Side-chain replacements in a minibinder against catechol O-methyltransferase

The target was catechol O-methyltransferase from Olpidium bornovanus.

Target sequence: MTKADFSPAAALAFVKETARPRDPDAVLAALDEFGWAKAWHMSLGDEKGVILDEALRKVDSLMNVVELGTFVGYSAVRIARLLPPGGKLYTIDPDVERTNTVAKEVVAFAGLADKVEFVPGTAAEALPELSAREELRGKVDCVFIDHQKDCYLSDLQLIEKLGLLRPGALVVADNVIGECQGLLPPRSVL

Starting binder: MKKKRKVRRLSFTDEEGDKIEIVLEEDDDGEEEVLVIVEKNDPTASFAKIFKEIVEAVKKMKEEQ

The predicted pose of the binder on its target:
């Protein structure tokens, strides 16, 4: 594979060529080997992934997780593999084509399709629909955000307004600082 | 073989009782990535305040270099 072939479709093809089916850890390793993190800046990587795993394992009854930013399904696999029986991840992405042709296939190859619901749309479109579900309002155990560097605070404020989170919920955000420029006085250096 | 990455972690509890962990990772190109993990004990507490605390904490971590 050449460097010019880094694409979501190529990532899926590499996973299918190199990982055993229904082995989430092998799928994660294949995506890491493919160089996904370096090409796209969308991967947790080994070190941050371990820290996330530790945090998720400490959550009592991790039953409802919401993810903003599906992309190729890397974090969906990482999170969904840790869900207890009956636990579910709701993953939100406006790119329906990539979700349908790549992320769903990656998650299914890992054997995790029954634990993941793919929710099309932006955060502003999808989060209100999720909050209307009585089984989720006030019952989301974890939110994971890694979709855009500019908008994390506004997404979190929407989650706050909609009352999605339970007390003690875990909120995980990757690549926060560049996207938080609006939180400081205009002349500050972040 | 593997790229060297510098990883620093800071954990604290804010005034509202939220438990905050910040993971600062610097890659080989000098680019910094920040992972933030918050256990939000009061779901009505302001995320705007929490973000300000995170930004200040990251600034302090960078100044200690």
């Amino acid at each position: 594979m050449t460097k010019a072939d880094f694409s979501p479709a190529a990532a899926l093809a590499f996973v299918k060529e190199t990982a055993r089916p229904r082995d989430p850890d092998a799928v994660l390793a294949a995506l890491d080997e493919f160089g996904w993190a370096k090409a796209w800046h969308m991967s947790l990587g080994d070190e941050k992934g371990v820290i996330l795993d530790e945090a998720l394992r400490k959550v009592d009854s991790l039953m409802n997780v919401v993810e903003l930013g599906t992309f190729v399904g890397y974090s969906a696999v990482r999170i969904a593999r840790l869900l207890p029986p009956g636990g579910k991840l709701y993953t939100i992405d406006p790119d329906v084509e990539r979700t349908n042709t790549v992320a769903k296939e990656v998650v299914a190859f890992a054997g995790l399709a029954d634990k993941v619901e793919f929710v099309p749309g932006t955060a502003a479109e999808a989060l209100p629909e999720l909050s209307a579900r009585e089984e989720l309002r006030g019952k989301v155990d974890c939110v994971f955000i890694d979709h855009q560097k500019d908008c994390y605070l506004s997404d979190l404020q929407l989650i706050e307004k909609l009352g999605l989170l339970r007390p003690g919920a875990l909120v995980v955000a990757d690549n926060v600082i560049g996207e938080c420029q609006g939180l400081l006085p205009p002349r500050s250096v972040l | 073989m593997k790229k060297k990455r510098k990883v620093r972690r800071l954990s604290f509890t804010d005034e509202e009782g939220d438990k905050i962990e910040i993971v600062l990772e610097e890659d080989d190109d000098g680019e910094e990535e920040v992972l933030v993990i918050v256990e939000k004990n009061d779901p009505t507490a302001s995320f705007a305040k929490i973000f300000k605390e995170i930004v200040e904490a990251v600034k302090k971590m960078k100044e200690e270099q």

All structures and binding changes described here were computational predictions for each variant, and none was measured.

1. The replacements E39Q/T44S/F51Y left predicted binding about the same, and the starting design remained the incumbent. Binder Q39 added a hydrogen bond to the backbone of target G168, while Y51 kept target L153 but lost L156 and C180. Gain and loss may have cancelled.

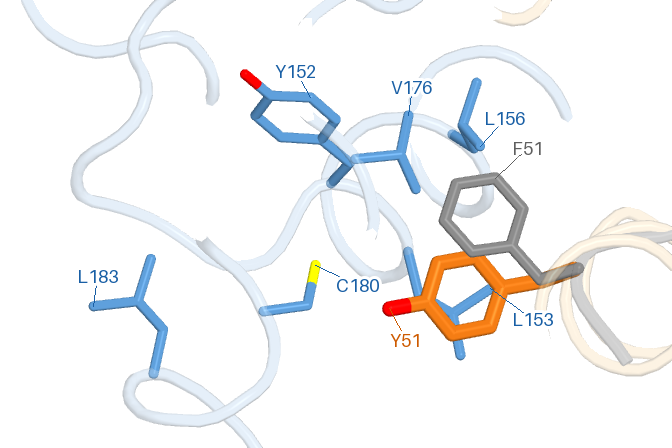
F51Y near target L153, L156 and C180, with the old side chain gray, the new one orange and target residues blue. These views use one predicted model apiece and draw its polar contacts as dashes; the text goes by what most predictions agree on, which may be fewer bonds.

2. With E33D/V55A, the binder was predicted to bind better and became the incumbent. The shorter D33 kept the salt bridge to target K48 and exchanged a hydrogen bond with H41 for one to the backbone of N175, despite nearing the like-charged D174. Binder A55 lost the valine's contact with target L184. A better fit at position 33 was the likelier cause, although neither replacement was tested alone.

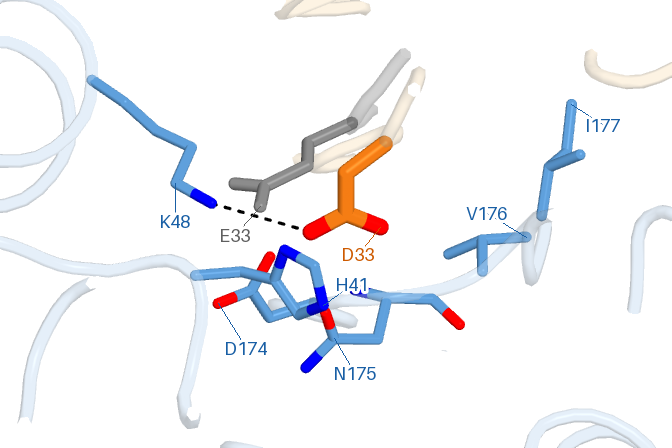
E33D among target H41, K48, D174 and N175.

3. D33Q/T44I was predicted to bind worse and was discarded. The neutral glutamine formed hydrogen bonds with target K48 and the H41 backbone, but gave up the salt bridge and the bond to N175. Binder position 44 only grazed target E160 before and after, which suggested that losing the short acid mattered more.

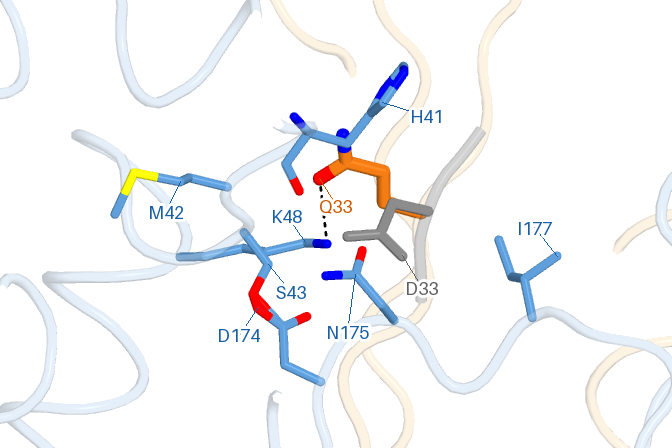
D33Q with target H41, K48 and N175.

4. Predicted binding also fell with P43Y/A55W. Binder P43 had rested against the target loop L165, R166 and P167, whereas tyrosine found no stable partner. W55 reached target L184, and binder E39 lost contact with G168. The loss of a rigid proline or the bulk of either new ring could have been responsible.

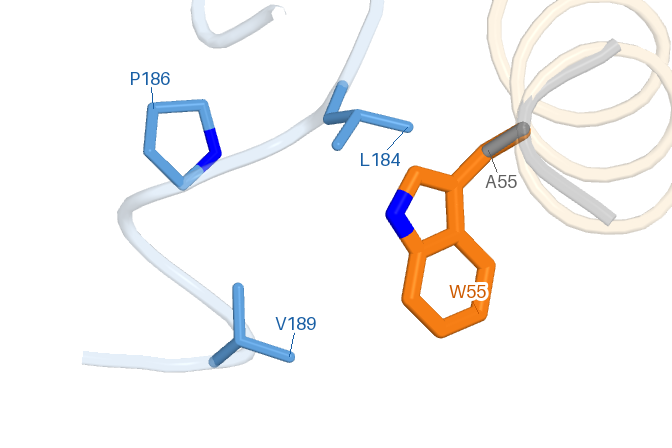
A55W beside target L184, P186 and V189.

5. I37M/N41H made no appreciable difference to predicted binding and was not kept. On the binder's third strand, M37 retained target A55 and V172 and traded L170 for I51, so this hydrophobic patch apparently accepted either nonpolar shape. Binder position 41 stayed at the fringe of the interface.

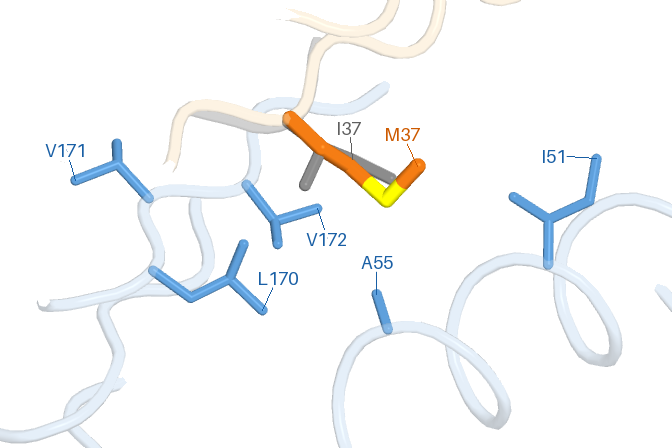
I37M against target I51, A55, L170 and V172.

6. The variant R5K/F47M/F51M was predicted to bind about as well as the incumbent. In the binder's helix, F47 had touched target L156, E160, L165 and V171, and M47 retained only L156. Binder M51 added target L183 and K5 met target W36, perhaps compensating.

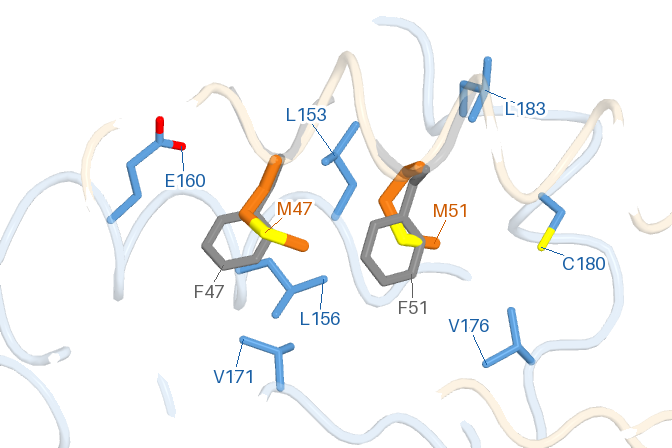
F47M and F51M near target L156, E160, V171 and L183.

7. E31G/K40Y/F47V was predicted to bind worse than the incumbent. Binder V47 no longer reached target L165 or V171, although Y40 picked up L165 and preserved its backbone hydrogen bonds. Position 31 had no lasting contact either way. Methionine at 47 had shed the same partners without penalty, so those losses alone did not explain the decline; valine's poor suitability for helices, or the other replacements, may have contributed.

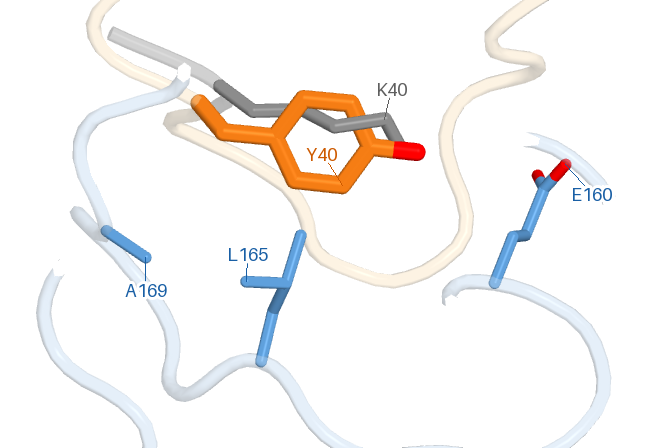
K40Y beside target E160, L165 and A169.

8. Predicted binding held steady with V23I/F51L, and the incumbent stood. Binder I23 lay against target I51 as valine had, while L51 touched target L153 and L183 in addition to L156. This nonpolar surface did not appear to require an aromatic ring at binder position 51.

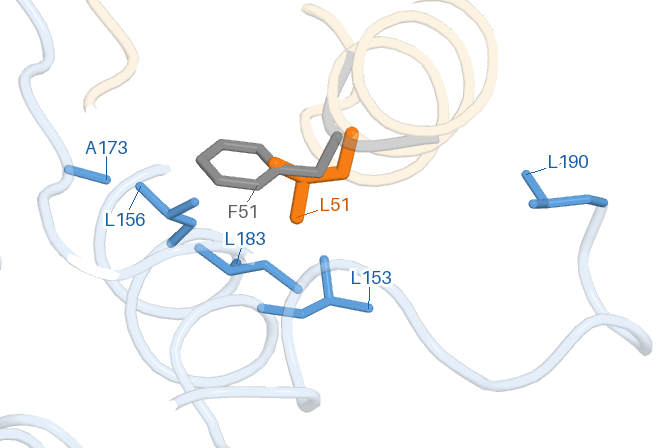
F51L among target L153, L156 and L183.

9. L35M/K40E likewise left the binding prediction essentially unchanged. Binder M35 kept target K48 and D174 and extended to I51 and V172. E40 maintained the backbone pairing but placed an acid near target E160, and binder P43 lost its loop contacts. These drawbacks were either minor or offset by the methionine.

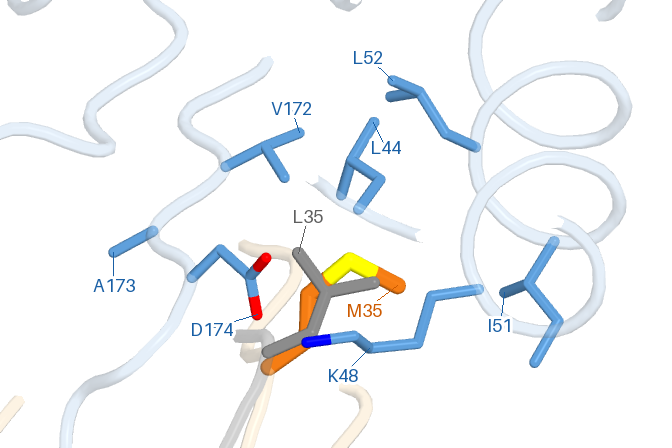
L35M with target K48, I51, V172 and D174.

10. For N41H/F51W, predicted binding was on a par with the incumbent. Binder W51 spread beyond target L156 to Y152, L153, A173 and V176, while binder A48 lost L153 and H41 remained peripheral. There was room for a large ring, but the wider coverage brought no evident benefit.

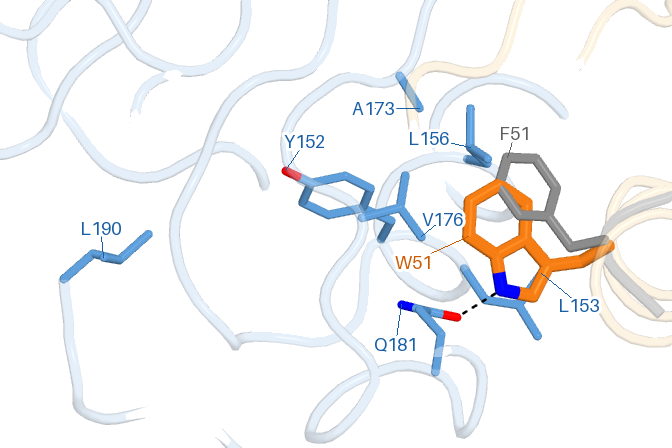
F51W against target Y152, L153, L156, A173 and V176.

11. L35N/P43R/F51Y was predicted to bind far worse, and the binder shifted on the target. Binder N35 lost the leucine's contact with target K48 and formed a hydrogen bond to the N175 backbone, while D33 lost its own bond there. R43 had no stable partner, and Y51 moved from target L156 to L153 and V176. Since tyrosine had been tolerated in step 1, suspicion fell on the polar residue at 35 and the removal of P43, whose effects could not be separated.

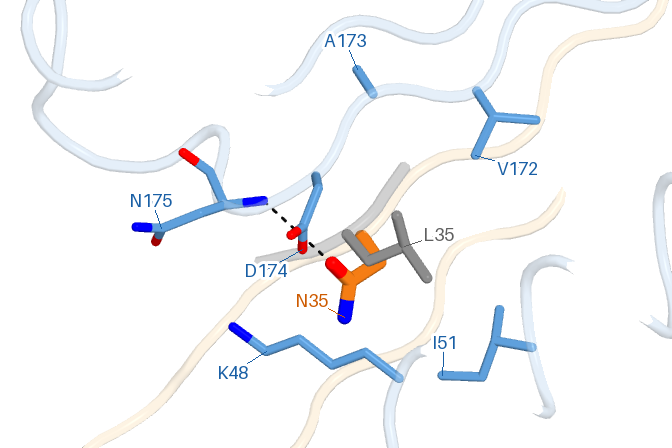
L35N near target K48, D174 and N175.

12. V34A/E39K/F51M neither raised nor lowered predicted binding appreciably. Binder A34 lost side-chain contact with target V176 but kept its backbone hydrogen bonds to N175 and V176, suggesting that the main chain mattered most here. K39 still touched target G168, and M51 added L153 and L183.

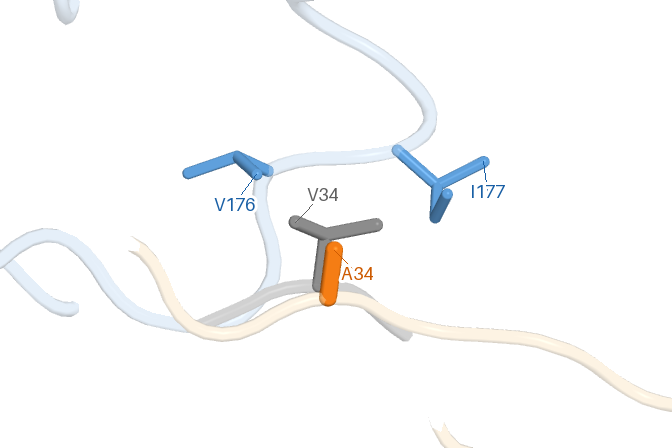
V34A beside target V176 and I177.

13. K2H/E31Q was predicted to bind much as the incumbent did. This was consistent with the structure, as neither binder position held a persistent target contact before or after replacement.

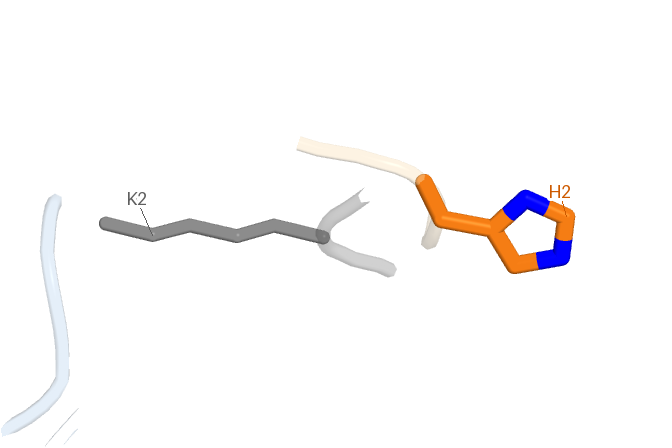
K2H, with the old binder laid onto the new pose and no target residue close enough to draw.

14. No clear change in predicted binding followed K2R/E21G/E39W. Binder R2 formed salt bridges with target E33 and D46 and touched W36, while G21 stayed clear of the target. W39 covered target A55, K58, V59 and L170, but binder I37 lost A55 and L170, so the tryptophan partly took over its neighbor's contacts. Why the new salt bridges brought no gain was unclear.

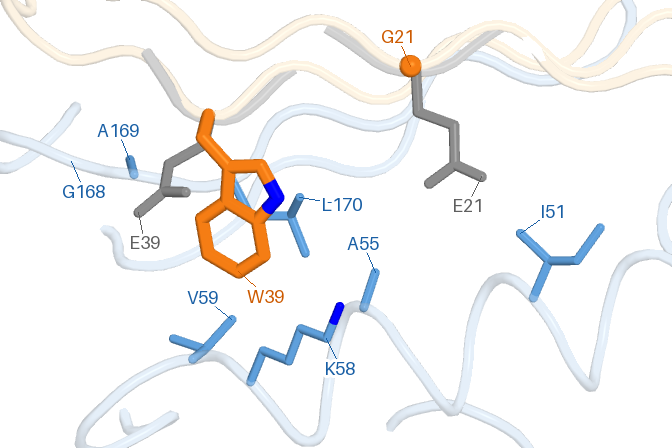
E39W and E21G, with target A55, K58, V59 and L170.

15. E32Q/S46R was also neutral for predicted binding and was set aside. Binder R46 gained a salt bridge to target E160, but P43 again lost its hold on the target loop, possibly offsetting it. Binder position 32 only brushed target I177 in either form.

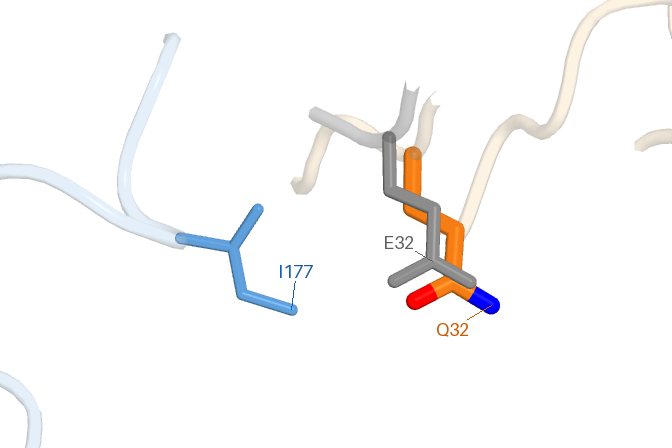
E32Q near target I177.

16. V7R/E39K/K40V was predicted to bind better and replaced the incumbent. On the binder's first strand, where valine had made no regular contact, R7 lay against target E47 and formed a salt bridge with it. K39 and V40 preserved their predecessors' contacts, while binder L35, F51 and K59 gained target I51, E179 and L184, respectively. The new charge pair was a plausible cause, particularly as E39K had brought no gain in step 12, but valine's preference for strands may also have helped at 40.

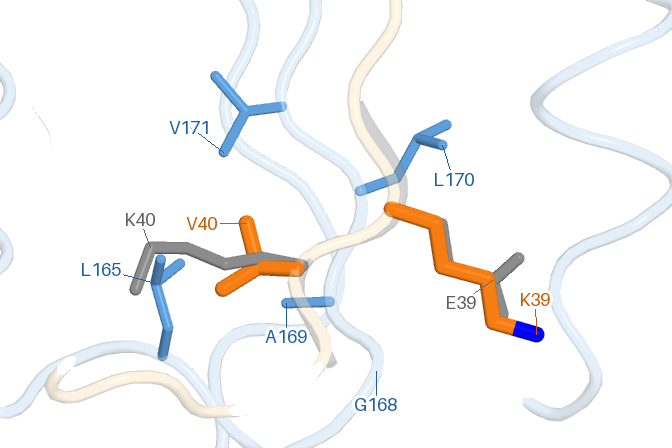
K40V and E39K along target G168, A169, L170 and V171.

17. Against this incumbent, A45Q/F51M produced about the same predicted binding and was not retained. Binder M51 kept target L156 and L183 and exchanged E179 for L153, and contact with target V171 passed from binder F47 to V40. Q45 remained marginal to target E160.

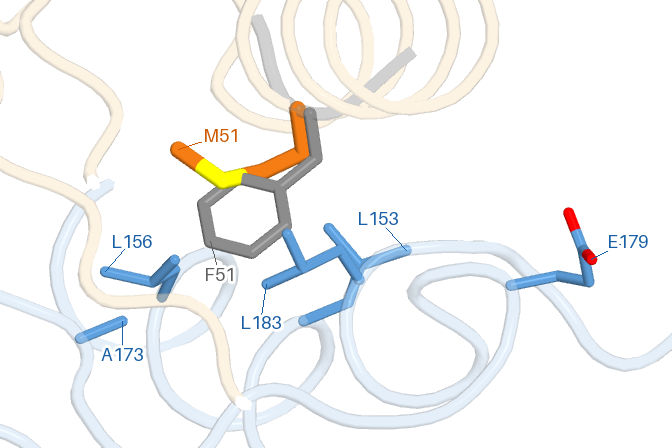
F51M among target L153, L156, E179 and L183.

The best design came from step 16 and carried V7R/E33D/E39K/K40V/V55A. Its interface was modelled with confidence, and it was predicted to bind better than the starting design.

Final binder: MKKKRKRRRLSFTDEEGDKIEIVLEEDDDGEEDVLVIVKVNDPTASFAKIFKEIAEAVKKMKEEQ

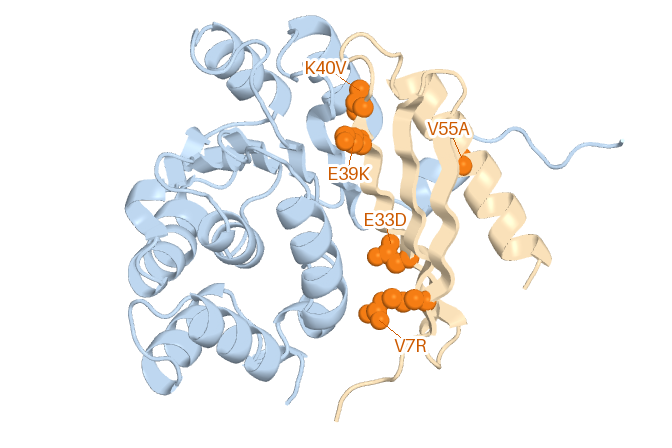
The whole final complex, with the target pale blue, the binder pale orange and the side chains that differ from the start as orange spheres.

Overall, the predictions favored a binder strand paired with the target's edge strand, with backbone hydrogen bonds running from binder positions 34, 36, 38 and 40 to the target stretch from G168 to V176. Between these, they favored leucine or methionine at 35 and isoleucine or methionine at 37, facing target I51, A55 and V172. On the binder's helix, phenylalanine or methionine at 47 and a sizable hydrophobic residue at 51 suited the surface around target L156, while alanine sufficed at 55. The charges that accompanied predicted gains were aspartate at 33, opposite target K48, and arginine at 7, opposite target E47; extra salt bridges from binder positions 2 and 46 showed no net benefit.

The predictions argued for keeping P43, since both variants lacking it fared worse, although its loop contacts could be lost without evident cost. They also cautioned against glutamine at 33, valine at 47, tryptophan at 55 and especially asparagine at 35, with the reservation that each was tried only alongside other replacements.